Mutations in an 89-residue minibinder against a Pseudomonadota 3-demethylubiquinone-9 3-methyltransferase

Target, 3-demethylubiquinone-9 3-methyltransferase (possibly one domain of it): MRLETYLFFNGNCEAALAFYRETIGAETLFLMRFKDSPEASDTPPDWQEKVMHATFRIGDREVLASDGMKGAQSKGYAGFSLSIAVDDTASGEKLYAALSDGGQSLIPWQSTFWTKGFGMLVDRFGVPWMVSVAHEDAANPA
Binder, starting design: MSKYKKVFKLLFKFFKKLKKIDAKEGEKEFEKLKDKIEKIGVKDNEEFKEFFKELSKNLKNLLKKGKIDKEELFMEERFAISRLYRFLR

Predicted complex (target, then binder):
Amino acid sequence: MRLETYLFFNGNCEAALAFYRETIGAETLFLMRFKDSPEASDTPPDWQEKVMHATFRIGDREVLASDGMKGAQSKGYAGFSLSIAVDDTASGEKLYAALSDGGQSLIPWQSTFWTKGFGMLVDRFGVPWMVSVAHEDAANPA
Amino acid sequence: MSKYKKVFKLLFKFFKKLKKIDAKEGEKEFEKLKDKIEKIGVKDNEEFKEFFKELSKNLKNLLKKGKIDKEELFMEERFAISRLYRFLR
């Protein structure tokens, strides 16, 4: 059994992938456009270059993405967030600022009683994120 | 890796054909696809067997409804691609 996340964009999936590559260091593992897919003949000319399917990776997790069919209704994202844990406060603040640029801060980057750094945001593509400083595991406990 | 590239090409052609034919002809094409994939010799990979078993079940459900639903077909295409690319690495 495997759980996977599938993000649906409305024509800007490729721009989102580029944004995550620059901000998070995400790696695009696979991308197929509608023009290169079995959907080509049923896809309007202005949708041919859009993303039929993509897979990208953040750390050790793969995320699936696409633009969906032209005209498909996307209601956006509600009731969940993608959570990134980082190693230190400086990298977390930098990542939070980069992801929130052009988007909306929900909880500004701050310390809390459970972590040295935490924030919640919705990015410029409408994807909701949390960024936190992870608890550092002991490398060699005595 | 060339074995899974052959599977990917077969699936791609199959999905393209489904855009142009009815569900009855789709069932015939699906049986041909199963035979071709069997001959490639990928059945000893447990992950591929699980993938193909799940795909086959979904395709049977898609094709028994008389008319091929375009949204369901698109979902199955993305499902197949999202799983199959891992064997192409």

The site on the target is a greasy surface with charges around it. Strands supply most of the hydrophobic part: Y6, F8, L29, F30, M32 and M52, with H53 and T55 close by. The loops add F34, P38, G68 and M69. The charged residues are mostly acidic, namely E4, E39, D42 and E62, with R2 as the basic exception. Both chains have an F8 and an F30, so the text says which one is meant.

The starting binder meets this surface with two helices. Helix 1 brings F8, F12, F15, K16 and K19, mostly to M32 and the P38 loop. Helix 4 brings F74, E77, R78, I81, S82, Y85 and R86 across the strands. All structures and binding outcomes given here come from a structure prediction model, and none has been measured. Each trial changes one or more residues of the current lead, which at first is the starting design.

Trial 1 is F15→Q. F15 sits on helix 1 and rests against the target's P38. When you put F15→Q into the binder, predicted affinity for the target falls, so F15 stays. The model doesn't place Q15 with any confidence. A likely reason is that a polar side chain is a poor replacement for an aromatic ring against a proline.

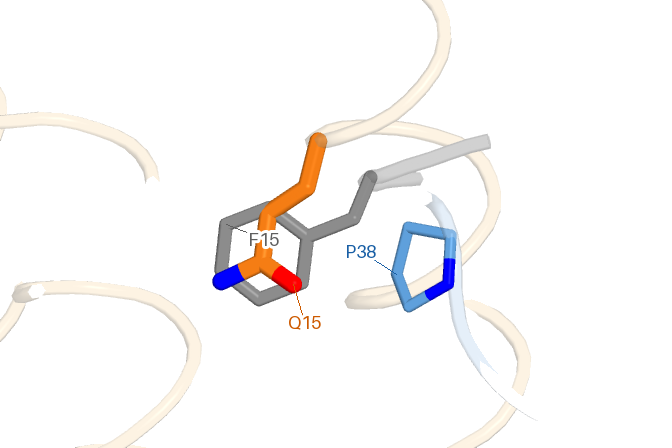
Close-up of F15→Q, with the old side chain in gray, the new one in orange and the target's P38 in blue. Here and below, any dashes link polar atoms that lie close in one sampled model; the text follows the consensus of the predictions, so the two can differ.

Trial 2 combines K19→H, R83→E and Y85→S. In the current lead, K19 on helix 1 lies against P38 and E39 and forms a salt bridge with E39. R83 on helix 4 is near the target's R2, a like charge. Y85, also on helix 4, covers L29, F30 and T55. Predicted affinity after the three mutations stands far above that of the current lead, and all three are carried forward. H19 now hydrogen-bonds to the backbone of P38 and to D42, E83 forms a salt bridge with R2, and S85 keeps only F30. Elsewhere, E47 pairs with R2 and K70 with D42. Turning a repulsion at R2 into an attraction probably helps, but the trial can't divide the credit among the three.

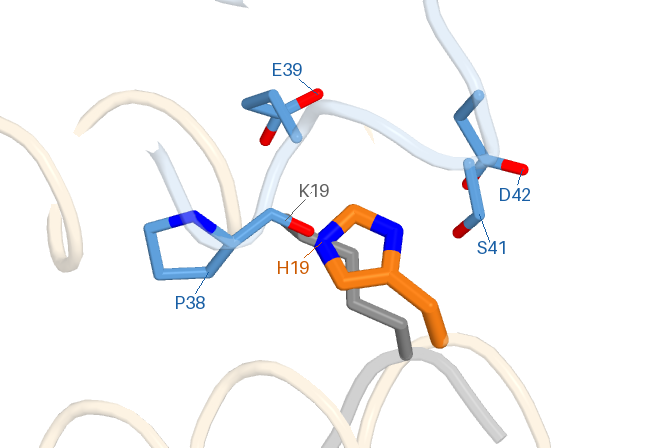
Close-up of K19→H, with P38, E39, S41 and D42 of the target drawn.

Trial 3 is R86→K. R86, near the end of helix 4, packs against the target's R2 despite the like charge. What R86→K produces, where the target is concerned, is weaker predicted binding, and R86 is kept. K86 is still close to R2 but no longer packs on it. H19 also loses its hydrogen bond to the P38 backbone, and E47 loses R2. Lysine keeps the charge but not arginine's larger, flatter end group, which may be what the packing depends on.

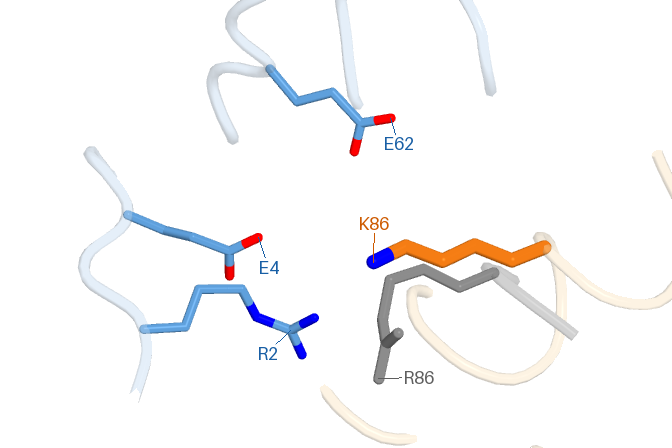
Close-up of R86→K, with R2, E4 and E62 of the target drawn.

Trial 4 is F74→M. F74, at the start of the helix 4 contact surface, touches F34, E39, M52 and M69. On this prediction, F74→M would make binding weaker, so F74 stays in the lead. M74 holds on to E39 and M69 but loses F34 and M52. Methionine is hydrophobic too, so the loss probably has more to do with the missing aromatic ring than with polarity.

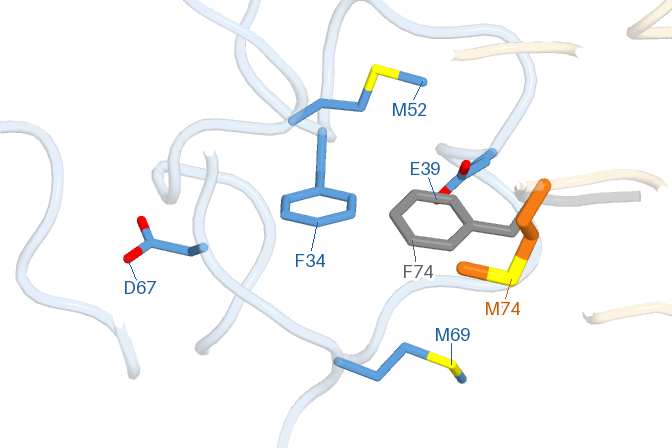
Close-up of F74→M, with F34, E39, M52, D67 and M69 of the target drawn.

Trial 5 is F30→L, at the binder's own F30 on helix 2. This residue has no steady contact with the target. Our calculations indicate that F30→L disfavors complex formation with the target, and the lead is unchanged. L30 doesn't reach the target either, so any effect has to be indirect. F74 loses M52, E77 loses P38, and H19 loses its hydrogen bond to the P38 backbone. The smaller side chain may disturb the binder's own packing, though the contacts can't confirm that.

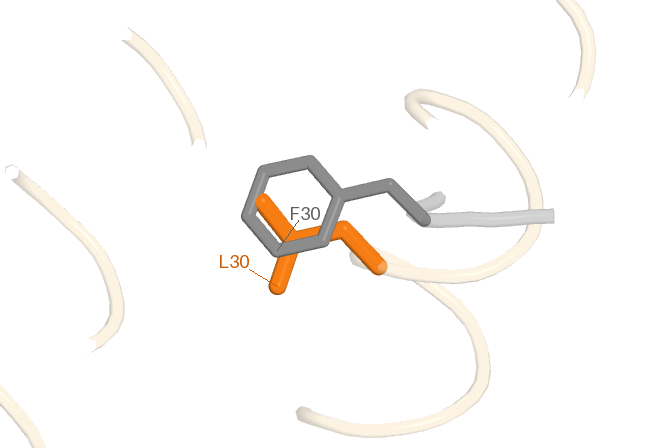
Close-up of F30→L, where no target residue is close enough to be drawn.

Trial 6 combines K70→E, E77→I and E83→K, all on helix 4. K70 forms a salt bridge with D42, and E83 forms one with R2. E77 packs on P38 and E39, although E39 carries the same charge. When you put these three mutations into the binder, predicted affinity for the target falls, and none is kept. E70 and K83 have no steady contact with the target, while I77 packs on M52. E47 also lets go of R2. Two of the mutations reverse a charge that had a partner, which is a plausible cause, but this trial alone doesn't separate them from E77→I.

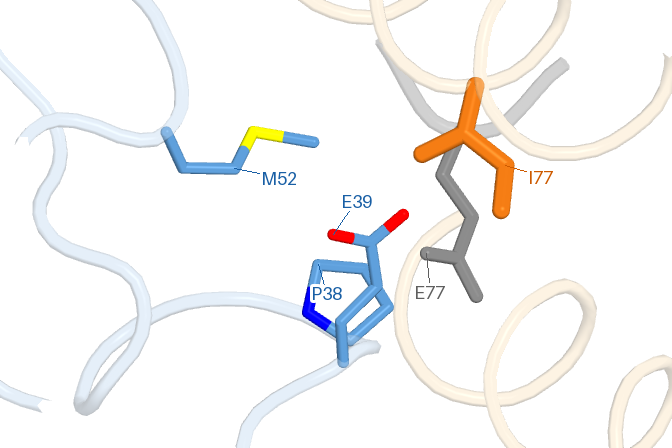
Close-up of E77→I, with P38, E39 and M52 of the target drawn.

Trial 7 combines E47→K, K70→R and R86→E. E47 on helix 3 pairs with R2, K70 pairs with D42, and R86 packs on R2. Predicted affinity after this set stands far below that of the current lead, and the set is dropped. K47 and R70 find no steady partner. E86 does form a salt bridge with R2, but it also sits near E4 and E62, both acidic like itself. That repulsion may offset the new bridge, though the three mutations can't be judged one by one.

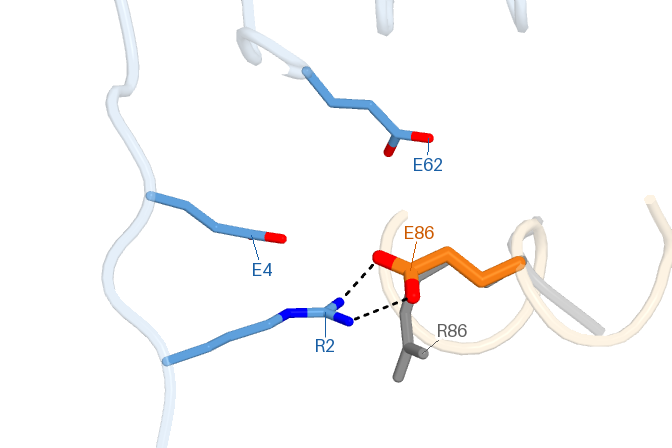
Close-up of R86→E, with R2, E4 and E62 of the target drawn.

Trial 8 is F15→A, back at the helix 1 residue that rests on P38. What F15→A produces, where the target is concerned, is weaker predicted binding, and F15 remains. A15 still touches P38, and both F12 and K16 pick up contacts nearby. On helix 4, however, F74 loses F34 and M52. Alanine is hydrophobic but small, so it probably covers too little of the proline.

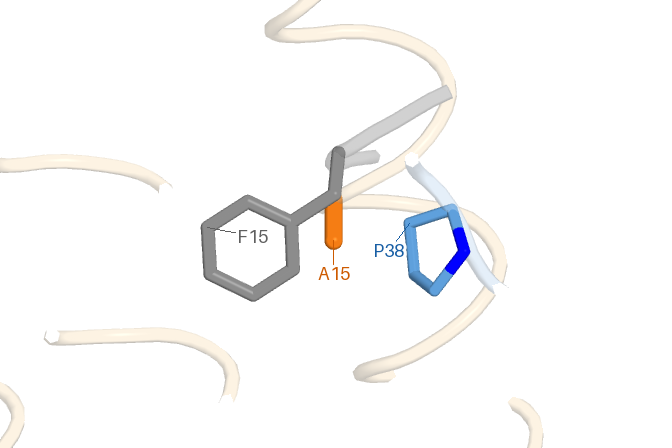
Close-up of F15→A, with P38 of the target drawn.

Trial 9 is F74→W, at the position that touches F34, E39, M52 and M69. On this prediction, F74→W would make binding weaker, so the lead keeps F74. W74 packs on the target's F8, E39 and M69 but gives up F34 and M52, the same two contacts that M74 loses. The larger ring system probably can't settle into the space that phenylalanine fills.

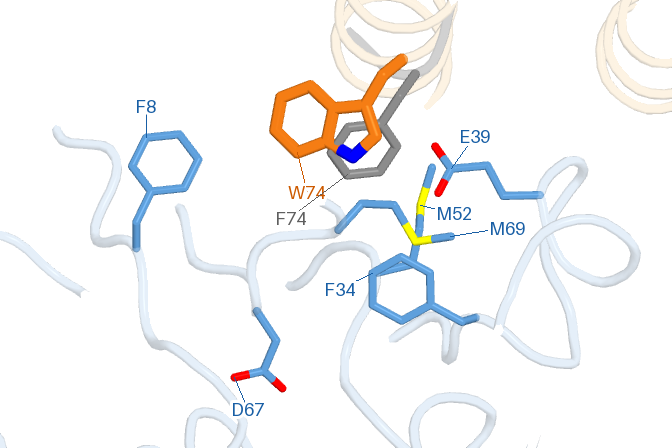
Close-up of F74→W, with F8, F34, E39, M52, D67 and M69 of the target drawn.

Trial 10 is I81→M. I81, in the middle of the helix 4 contact surface, packs on the target's F30, M32 and M52. Our calculations indicate that I81→M strongly disfavors complex formation with the target, and I81 stays. M81 makes only slight contact with F30 and M52 and none with M32. F74 loses M52 as well, and E47 loses R2. Both side chains are hydrophobic, so shape is the likelier issue: isoleucine is compact and branched, methionine long and flexible.

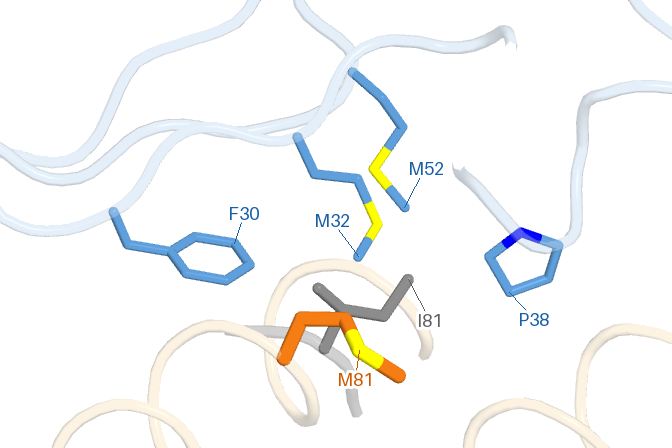
Close-up of I81→M, with F30, M32, P38 and M52 of the target drawn.

Trial 11 is K70→L. K70 holds a salt bridge with D42 from the start of helix 4. When you put K70→L into the binder, predicted affinity for the target falls, and K70 is retained. L70 has only a faint contact with D42, while F74 loses M52 and I81 loses M32. The simplest reading is that leucine has no charge to offer an aspartate.

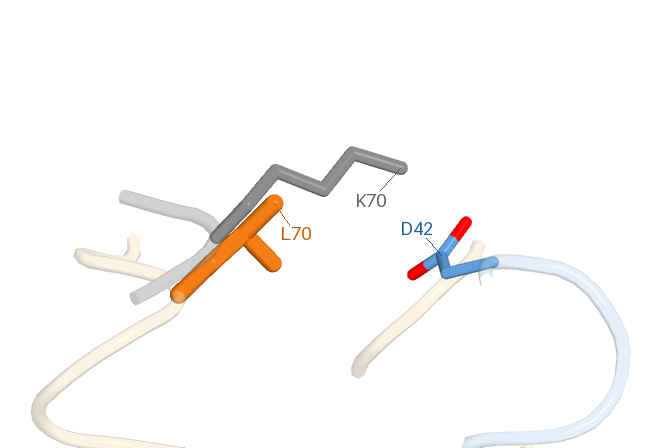
Close-up of K70→L, with D42 of the target drawn.

Trial 12 combines F12→L, E77→R and S85→E. F12 on helix 1 packs on D36, S37 and P38, E77 packs on P38 and E39, and S85 touches the target's F30. Predicted affinity after the three stands below that of the current lead, and none is carried forward. The new side chains do make contacts: L12 with M32 and P38, R77 in a salt bridge with E39, and E85 in hydrogen bonds with H53 and T55. Against that, K70 loses its bridge to D42 and H19 its bond to the P38 backbone. Those losses may outweigh the gains, but the trial doesn't show which mutation is responsible.

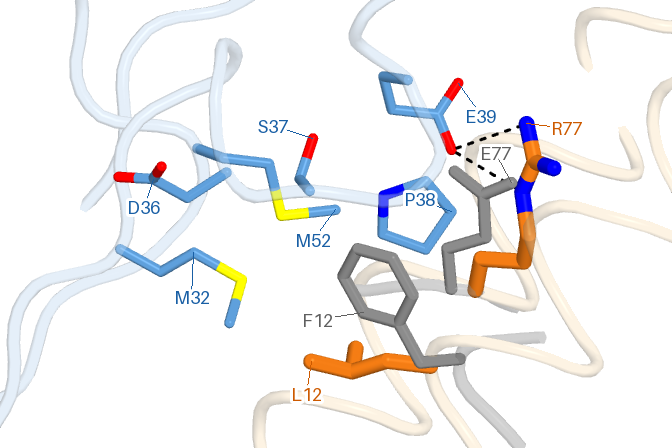
Close-up of E77→R and F12→L, with M32, D36, S37, P38, E39 and M52 of the target drawn.

Trial 13 is E77→H, at the helix 4 residue that packs on P38 and E39. What E77→H produces, where the target is concerned, is much weaker predicted binding, so E77 stays. Locally this is unexpected, because H77 touches P38, E39 and M52 and hydrogen-bonds with E39. Elsewhere, S82 loses its contacts with H53 and H19 no longer packs on D42. These changes hardly seem enough to account for so large a drop, and the cause remains open.

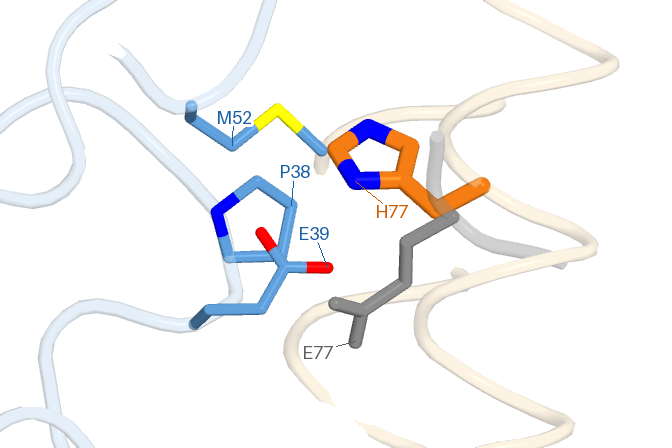
Close-up of E77→H, with P38, E39 and M52 of the target drawn.

Trial 14 combines F15→L, E77→D and R86→M. F15 rests on P38, E77 packs on P38 and E39, and R86 packs on R2. On this prediction, the three together would make binding weaker, and the lead is unchanged. All three new residues keep the packing of the old ones. The visible losses are elsewhere: E47 releases R2, F74 releases F34, and H19 loses its bond to the P38 backbone. The contacts don't point to any one of the three as the cause.

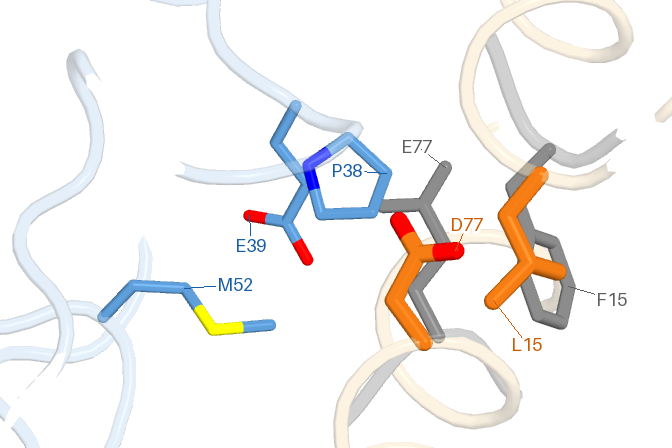
Close-up of E77→D and F15→L, with P38, E39 and M52 of the target drawn.

Trial 15 is E77→I, now tested alone. E77 packs on P38 and E39, with its charge close to that of E39. Our calculations indicate that E77→I is about neutral toward complex formation with the target, and the lead keeps E77. I77 retains P38 and E39 and adds M52, while H19 stops packing on E39. Removing a like charge and gaining a hydrophobic contact may be offset by that loss. The result also suggests that the drop in trial 6 comes mainly from K70→E, E83→K or the combination.

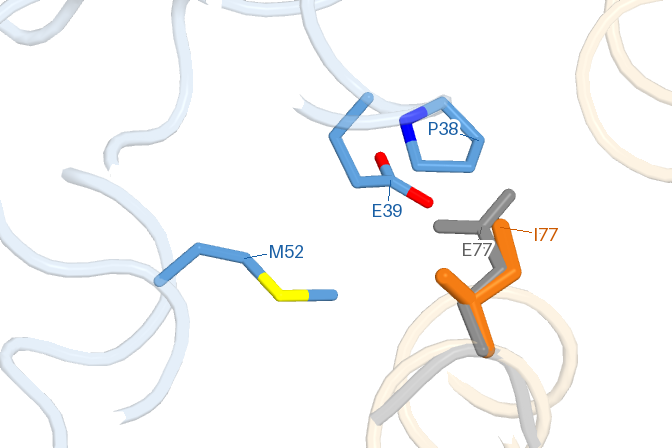
Close-up of E77→I, with P38, E39 and M52 of the target drawn.

Trial 16 combines F8→Y, F12→V and H19→Y, all on helix 1. The binder's F8 packs on M32, F12 packs on D36, S37 and P38, and H19 hydrogen-bonds to D42 and to the P38 backbone. When you put these three into the binder, predicted affinity for the target falls sharply, and all are dropped. Y8 keeps M32 and adds the target's F30, V12 keeps only P38, and Y19 packs on P38 and E39 without either hydrogen bond. Losing those polar contacts beside an acidic residue may matter, but the share of each mutation is unknown.

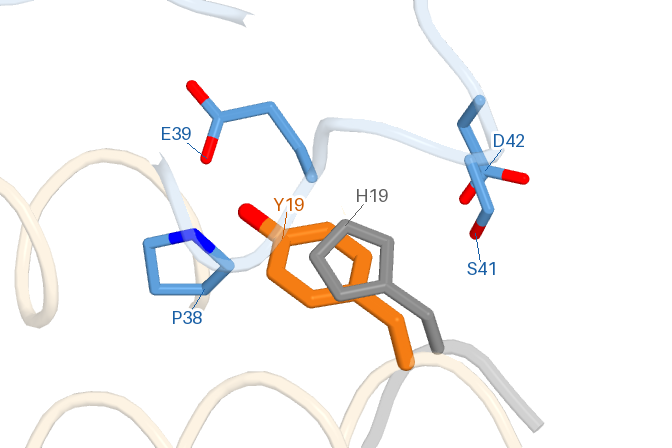
Close-up of H19→Y, with P38, E39, S41 and D42 of the target drawn.

Trial 17 is F12→M. F12 packs on D36, S37 and P38 from helix 1. Predicted affinity after F12→M stands above that of the current lead, and M12 is carried forward. Yet M12 touches only P38, E47 loses R2, and S82 loses its hydrogen bond to H53. The one new contact is between I81 and H53. The contacts therefore don't explain the gain. Methionine's flexibility may let it sit on the loop more easily, but that is a guess.

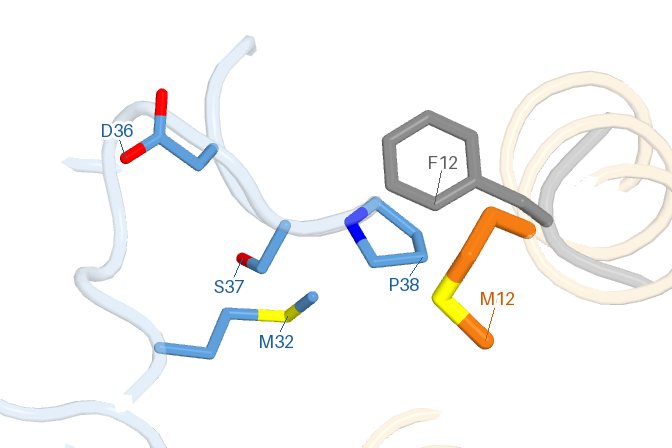
Close-up of F12→M, with M32, D36, S37 and P38 of the target drawn.

Trial 18 is R78→L. R78, in the middle of helix 4, lies against the target's Y6 and F8. What R78→L produces, where the target is concerned, is tighter predicted binding, and L78 joins the lead. L78 keeps Y6 and F8 and adds M52, and F74 gains G68, while I81 gives up M32. An uncharged, hydrophobic side chain probably suits this greasy patch better than arginine does.

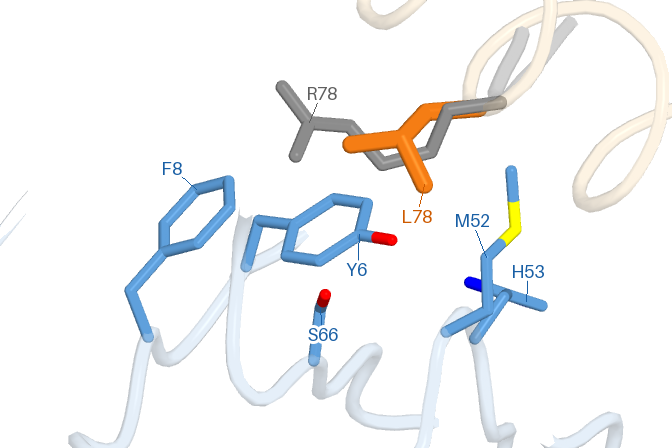
Close-up of R78→L, with Y6, F8, M52, H53 and S66 of the target drawn.

Trial 19 is L59→I, on helix 3, where L59 has no steady contact with the target. On this prediction, L59→I would make binding no different to speak of, and L59 is kept. I59 doesn't reach the target either, and the only change noted is that H19 packs on D42 again. A swap between two hydrophobic residues of similar size, away from the interface, could well have little effect.

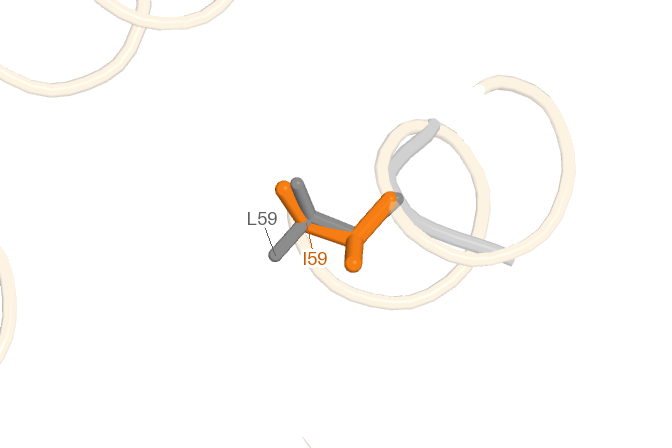
Close-up of L59→I, where no target residue is close enough to be drawn.

The best design overall is therefore the lead from trial 18. It differs from the starting design by F12→M, K19→H, R78→L, R83→E and Y85→S, and its predicted binding is far stronger.

Binder, final design: MSKYKKVFKLLMKFFKKLHKIDAKEGEKEFEKLKDKIEKIGVKDNEEFKEFFKELSKNLKNLLKKGKIDKEELFMEELFAISELSRFLR

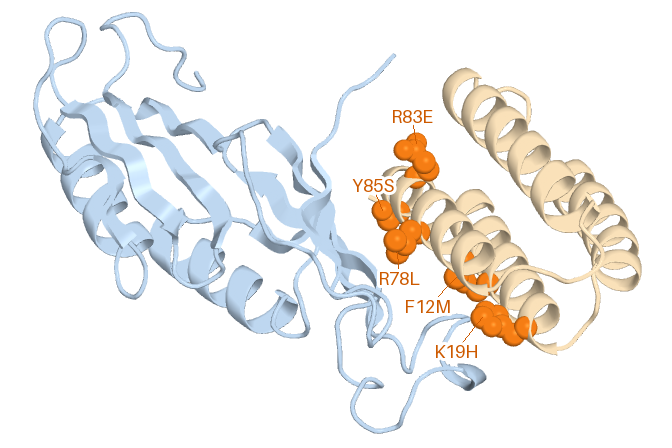
The whole final complex, with the target in pale blue, the binder in pale orange and the side chains that differ from the start as orange spheres.

What the predictions favor against this target is a hydrophobic core on helix 4 with matched charges around it. Position 74 wants phenylalanine, since both methionine and tryptophan lose F34 and M52 and score as weaker. Position 81 wants isoleucine against F30 and M52, and methionine there is much worse. Position 78 does better with leucine than with arginine on Y6, F8 and M52. On helix 1, position 15 wants a full aromatic ring on P38: glutamine and alanine each weaken predicted binding, and leucine fails as part of a set. Position 12 favors methionine over phenylalanine, for reasons the contacts don't show.

Around that core, charge should oppose charge. Lysine at 70 suits D42, and leucine there is worse. Glutamate at 83 faces R2, and histidine at 19 reaches D42 and the P38 loop, though both arrived together with serine at 85, so their separate worth is untested. Arginine at 86 is better than lysine, even beside R2. Position 77 accepts glutamate or isoleucine but not histidine. The things to avoid are charge reversals at 70 and 83, which appear only in a losing set, and changes to the binder's own F30, which weaken predicted binding without touching the target at all.